Nanobody variants against a Pseudomonas DUF4102 domain-containing protein

The target, a DUF4102 domain-containing protein from Pseudomonas, has the sequence: MRVGCVCSLTTKTVEKIIRAGLAGMTNDGDGLYLKVGRSGGASWIFRYKIAGKSRDMGLGGSPEVSLAKAREKAAEARSRSAHQS

The starting binder, a 126-residue nanobody, has the sequence: QVQLVESGGGLVQPGGSLRLSCAASGSTYEYSTMGWYRQAPGKQRELVAHIFIEVMMLYADSVKGRFTISRDNAKNTVYLQMNSLKPEDTAVYYCNENEGGFDPELLQRPEGARSWGQGTQVTVSS

Structure prediction before any mutation:
Amino acid sequence: MRVGCVCSLTTKTVEKIIRAGLAGMTNDGDGLYLKVGRSGGASWIFRYKIAGKSRDMGLGGSPEVSLAKAREKAAEARSRSAHQS
Amino acid sequence: QVQLVESGGGLVQPGGSLRLSCAASGSTYEYSTMGWYRQAPGKQRELVAHIFIEVMMLYADSVKGRFTISRDNAKNTVYLQMNSLKPEDTAVYYCNENEGGFDPELLQRPEGARSWGQGTQVTVSS
Repeated sequence: MRVGCVCSLTTKTVEKIIRAGLAGMTNDGDGLYLKVGRSGGASWIFRYKIAGKSRDMGLGGSPEVSLAKAREKAAEARSRSAHQS
Repeated sequence: QVQLVESGGGLVQPGGSLRLSCAASGSTYEYSTMGWYRQAPGKQRELVAHIFIEVMMLYADSVKGRFTISRDNAKNTVYLQMNSLKPEDTAVYYCNENEGGFDPELLQRPEGARSWGQGTQVTVSS
């Protein structure tokens, strides 16, 4: 099944998600996720695939790492992943 | 724990419209991911649409452009506006609630739902 997403994080939605404290992962696109852990802590994750298996790389905590910085870090990680492939 | 009640189903002619509602009770779910799945006889339950925080939405390709999901957090209610209905849209429509967060890959799987409503029948027939 194919799906279409009307989604991307904004600074406002990141703040709402963190304030709510609900455990879960929210997709920003191109492998970047905002993760809220079960303890309520928030961090940025770059998700990529190696040999068909998904892997996660931490990019730092929110709010210390901003949405903009997280996108930069994800782009850097994506470039390294493509190089190693 | 949340309780979900669907309404708005019925019989409608091809090309017609219906608006489904799903009222949530038991707690405030402004930050929950809520949505709709449907199940036709003899088929597996399949994704229709999901919404997170009013502005992040996911639609199955088969309904894109015809169905619109929305929510009213003051009423703890999620809506599915269904336009240009076709006979293949005939199914029982189920409202669901998931954990916080929004991941299109996981939301395509009905196994991830925390809560389901009892369903509302939509029949599109001449």

The site includes the target's N-terminal segment from M1 to L9, a helix face carrying T13, K16, I17 and A20, a loop around L22, and the strand residues M25 to N27 and Y33. The binder pairs its backbone with the N-terminal segment through M57, Y59 and D61, and with target M25 and N27 through F102. Numbering runs sequentially along each chain and follows no antibody scheme.

All structures and binding effects here are predicted by models, and none is an experimental result. Each variant is compared with the parent sequence, meaning the best design up to that point.

Variant 1. With F52P and I53G in CDR2, the design ranks worse. In the parent sequence, F52 rests against target I17 and I53 against target T13, both on the helix. The variant has no reliable pose, so its contacts are unknown. Proline and glycine remove much of the hydrophobic bulk and could also reshape the loop.

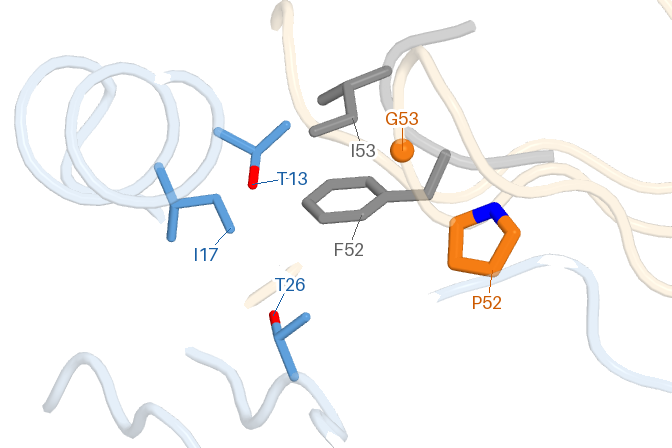
F52P and I53G are overlaid on the parent's pose near target T13, I17 and T26, with old side chains gray, new ones orange and target residues blue. Here and below, any dashes link polar atoms that lie close in one sampled model; some don't hold up in repeat predictions, and the text doesn't count them.

Variant 2. G101V and P104L in CDR3 decrease predicted affinity. Binder G101 only grazes target M25 and T26, while P104 lies against target N27. The model cannot place this variant with confidence. Glycine allows unusual backbone angles and proline restrains the chain, so either change may disturb the loop around F102.

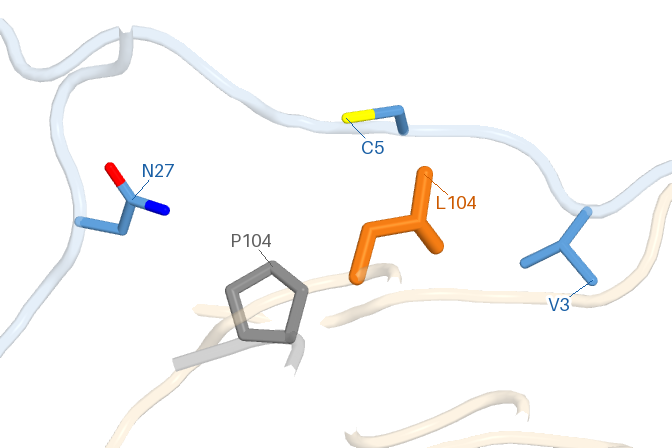
P104L is shown with target V3, C5 and N27.

Variant 3. Combining F52L and L58Q in CDR2 gives lower predicted affinity. F52 normally meets target I17, and L58 covers target V3 and C5. No dependable pose emerges. Leucine offers less surface than phenylalanine, and glutamine brings a polar amide to a nonpolar patch, so both are plausible causes.

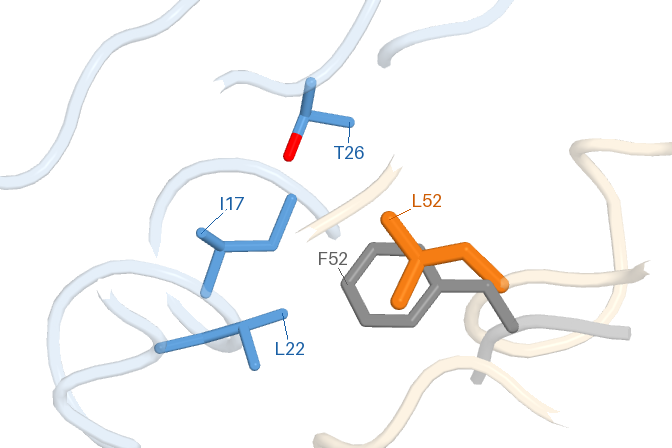
F52L is shown with target I17, L22 and T26.

Variant 4. M57F, F102V and D103E together are predicted to destabilize the complex. In the parent sequence, M57 contacts target V6 and bonds to its backbone, F102 sits on target C7 while pairing with M25 and N27, and D103 hydrogen-bonds to target Y33. The new arrangement is uncertain. Losing the ring at 102 might be costly, but the three effects cannot be separated.

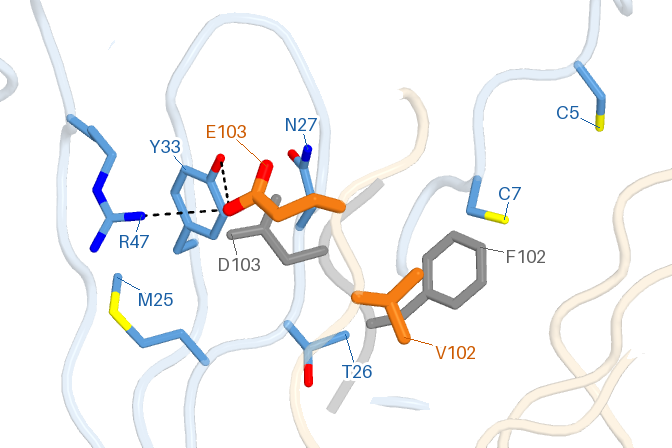
F102V and D103E are shown with target C5, C7, M25, T26, N27, Y33 and R47.

Variant 5. G100L with D103N, both in CDR3, ranks worse. Binder G100 skims the target from L22 to M25, where a leucine might not find room. Asparagine keeps the shape of D103, the partner of target Y33, but drops its charge. Without a trustworthy pose, both explanations remain guesses.

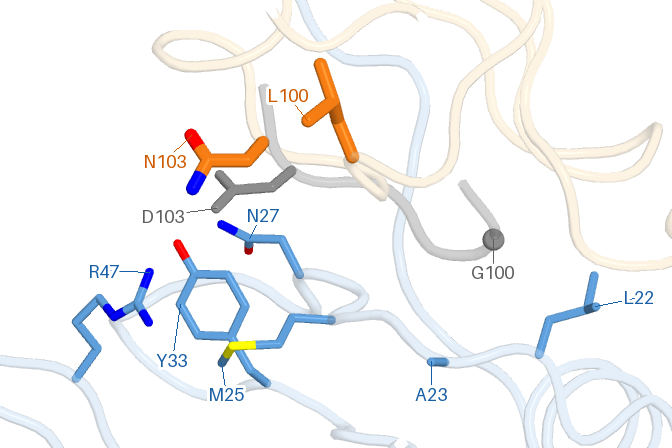
D103N and G100L are overlaid on the parent's pose near target L22, A23, M25, N27, Y33 and R47.

Variant 6. I53L and M57T in CDR2 leave predicted affinity about the same. L53 still meets target T13 and now reaches I17, while binder F102 gains contact with target T26. T57 gives up methionine's packing against target V6 but keeps the backbone hydrogen bond, suggesting that the main chain matters most here. The parent sequence is retained.

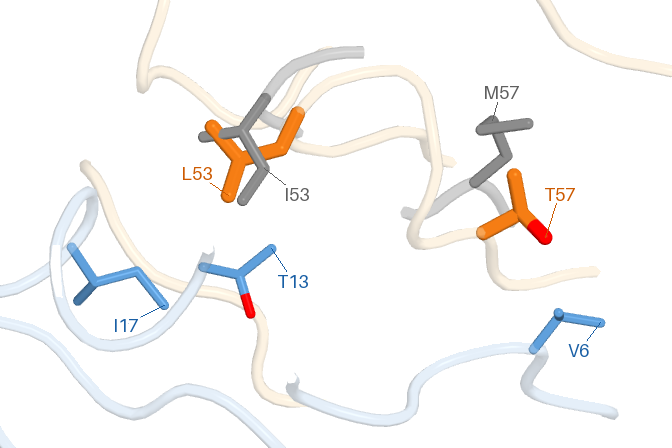
I53L and M57T are shown with target V6, T13 and I17.

Variant 7. When S32W in CDR1 is paired with L58Q, predicted affinity decreases. Binder S32 has only a glancing contact with target L22, and tryptophan may be too large there. The pose is unresolved. As in variant 3, glutamine replaces the leucine over target V3 and C5, which casts suspicion on L58Q without isolating it.

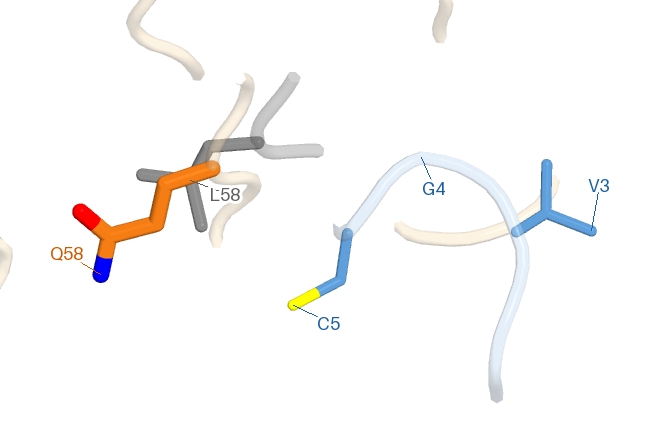
L58Q is shown with target V3, G4 and C5.

Variant 8. The CDR2 changes L58R and Y59F give a design that ranks worse, and no convincing pose is found. Y59 binds target G4 through its backbone, which phenylalanine could also do. The likelier problem is arginine, which would put a charge against target V3 and C5, close to the positive target R2.

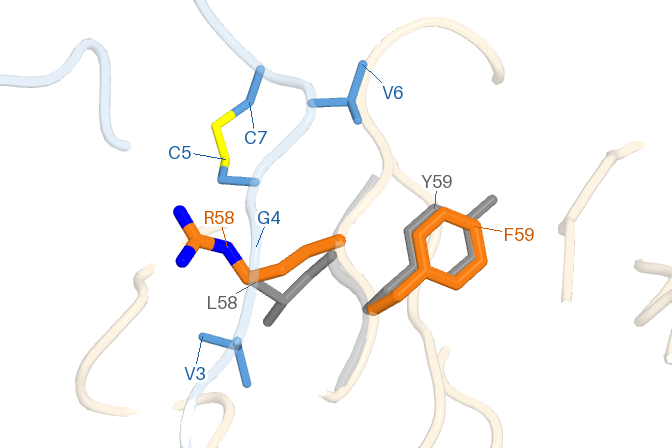
L58R and Y59F are overlaid on the parent's pose near target V3, G4, C5, V6 and C7.

Variant 9. Predicted affinity is lower with M56N in CDR2 and L106Y in CDR3. M56 nestles among target C7, L9 and T26, whereas L106 has no lasting contact with the target. The variant's placement is unreliable, but a short, polar asparagine seems a poor substitute for methionine in this largely nonpolar niche.

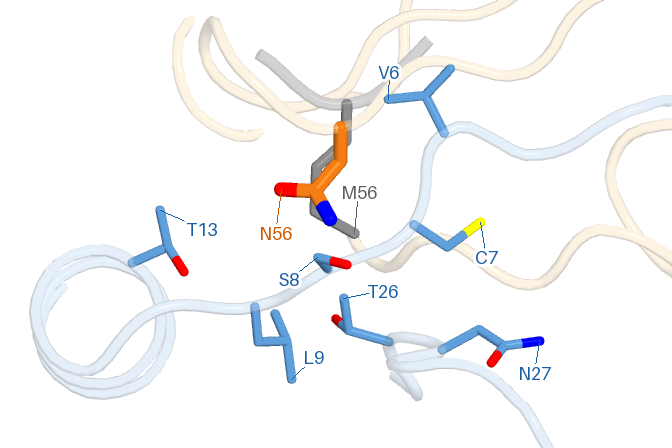
M56N is shown with target V6, C7, S8, L9, T13, T26 and N27.

Variant 10. Y31W in CDR1 and D103R in CDR3 are predicted to destabilize the complex. The parent's Y31 leans on target A20 and L22, and its D103 bonds to target Y33. Again the model settles on no clear pose. The larger ring may fit poorly, or the reversed charge may be repelled by nearby target R47.

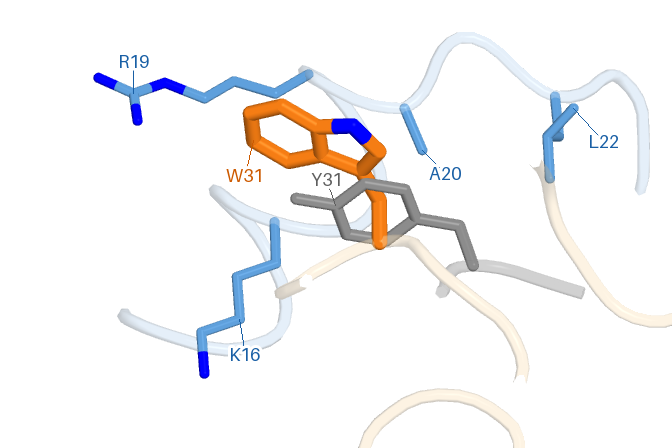
Y31W is shown with target K16, R19, A20 and L22.

Variant 11. With T28I in CDR1 and Y59T in CDR2, predicted affinity increases. T28 has no persistent target contact, while I28 just brushes target L22. T59 preserves the backbone hydrogen bond to target G4, and threonine generally suits an extended strand. Binder P104 also gains packing against target C5. Neither change can take sole credit, and both enter the parent sequence.

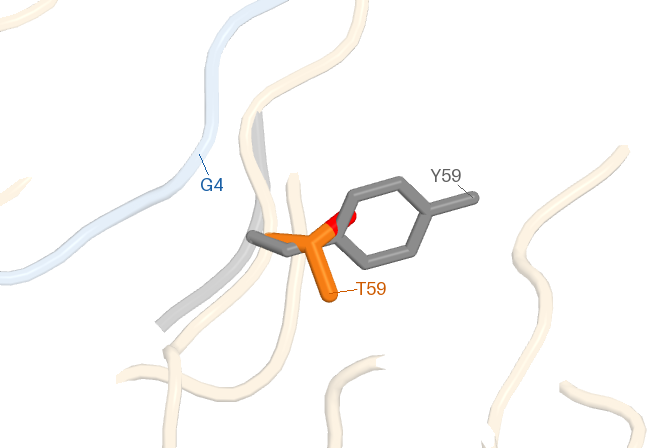
Y59T is shown with target G4.

Variant 12. The design carrying M56F and M57T in CDR2 and L106R in CDR3 ranks better. F56 keeps methionine's contacts with target C7, L9 and T26 and extends to S8 and T13. T57 maintains the backbone bond to target V6, and position 106 stays clear of the target. A ring filling the niche more fully is the most direct explanation, though M56F is not tested alone. All three changes are carried forward.

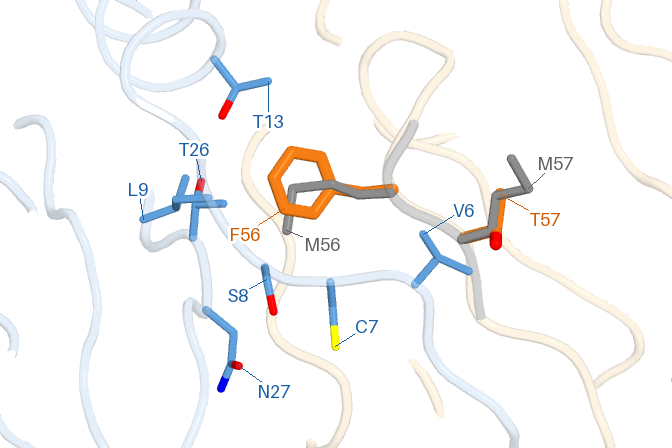
M56F and M57T are shown with target V6, C7, S8, L9, T13, T26 and N27.

Variant 13. E30W in CDR1 plus F102Q in CDR3 makes predicted affinity far lower, and the pose becomes uncertain. Glutamine could in principle keep the backbone bonds to target M25 and N27, but lacks the ring that covers target C7. Tryptophan also removes the negative charge of E30, which lightly touches target K16. Either loss could contribute.

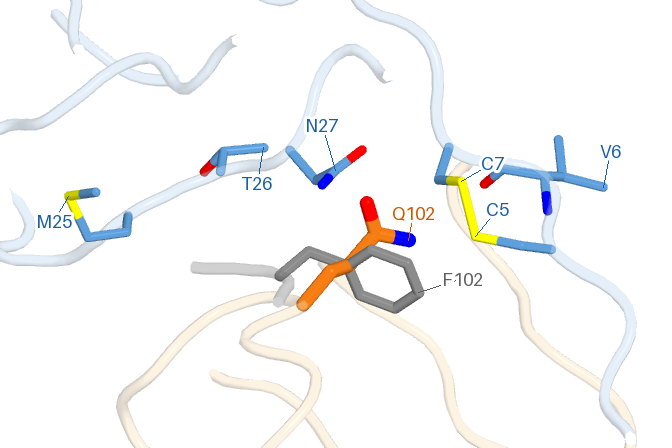
F102Q is overlaid on the parent's pose near target C5, V6, C7, M25, T26 and N27.

Variant 14. V55T in CDR2 and N98Y in CDR3 are predicted to stabilize the complex. V55 grazes target V6 and T13, T55 grazes only V6, and neither residue at 98 holds a target contact. Elsewhere, binder E105 gains a salt bridge with target R47 and a hydrogen bond to target S54, while I53 and F56 lose their packing on target T13. The benefit may therefore be indirect, through a shift in CDR3. Both changes join the parent sequence.

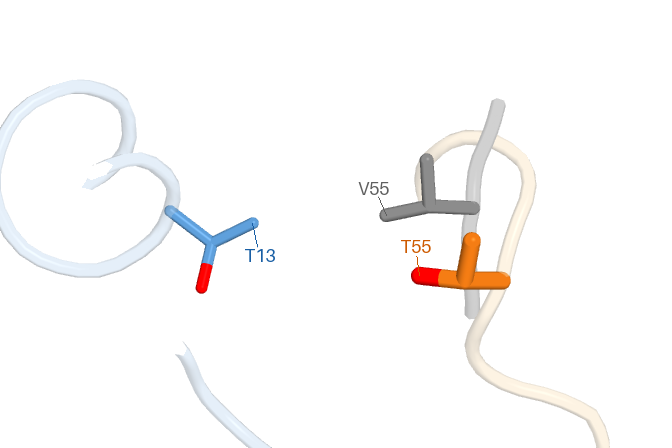
V55T is shown with target T13.

Variant 15. Predicted affinity is higher with Y31F and T33I in CDR1. F31 meets target K16, A20 and L22 just as tyrosine does, so the hydroxyl appears dispensable. Binder position 33 has no steady contact before or after. I53 regains target T13 and P104 packs against target C5, but F52 loses target T26 and D103 loses its hydrogen bond to target Y33. These mixed shifts do not clearly explain the gain. Both changes are kept.

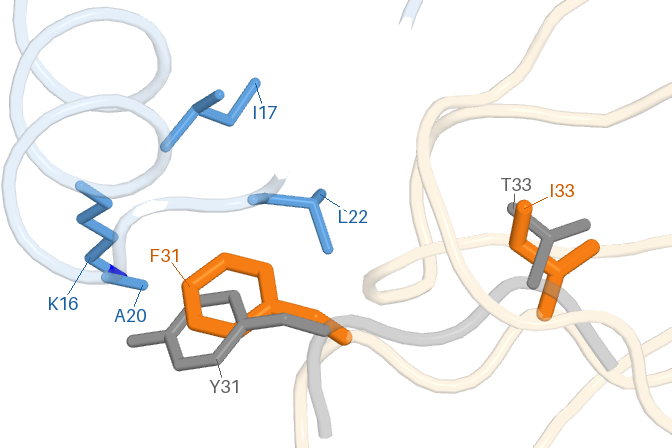
Y31F and T33I are shown with target K16, I17, A20 and L22.

Variant 16. With F52H and I53V in CDR2 and Q108E in CDR3, the design ranks far worse. In the parent sequence, F52 covers target I17 and L22, I53 meets target T13, and Q108 lies against target V3. No credible pose is obtained. Histidine is more polar, valine is shorter and glutamate adds a charge beside a nonpolar residue, so each could weaken packing.

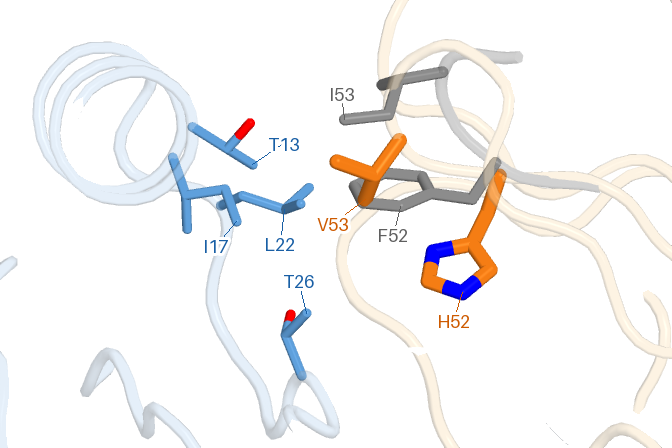
F52H and I53V are overlaid on the parent's pose near target T13, I17, L22 and T26.

The best design overall is variant 15, which carries T28I, Y31F, T33I, V55T, M56F, M57T, Y59T, N98Y and L106R. It ranks far better than the starting binder, and its interface is predicted with confidence.

Its sequence is: QVQLVESGGGLVQPGGSLRLSCAASGSIYEFSIMGWYRQAPGKQRELVAHIFIETFTLTADSVKGRFTISRDNAKNTVYLQMNSLKPEDTAVYYCNEYEGGFDPERLQRPEGARSWGQGTQVTVSS

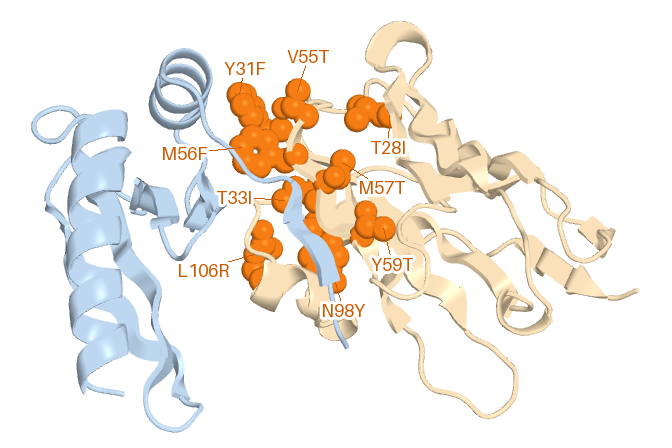
The final complex is shown with the target pale blue, the binder pale orange and the side chains that differ from the start as orange spheres.

For this target, the predictions favor backbone pairing flanked by hydrophobic side chains. Binder positions 57, 59 and 61 bond to the main chain of target V6, G4 and R2, and threonine serves at both 57 and 59. Between them, leucine at 58 covers target V3 and C5. Phenylalanine suits position 56 against target C7 to L9 and T26, and position 102, which covers target C5 and C7 while pairing with M25 and N27. The helix and adjoining loop favor phenylalanine at binder positions 31 and 52, with isoleucine or leucine at 53.

Around this core, the final model places acidic binder residues against basic target ones: E30 with K16, and D103 and E105 with R47. The predictions argue against polar or smaller replacements at binder positions 52, 56, 58 and 102, and against replacing D103 or the loop-shaping G100, G101 and P104. Because every variant combines changes, these preferences are inferences from the pattern as a whole.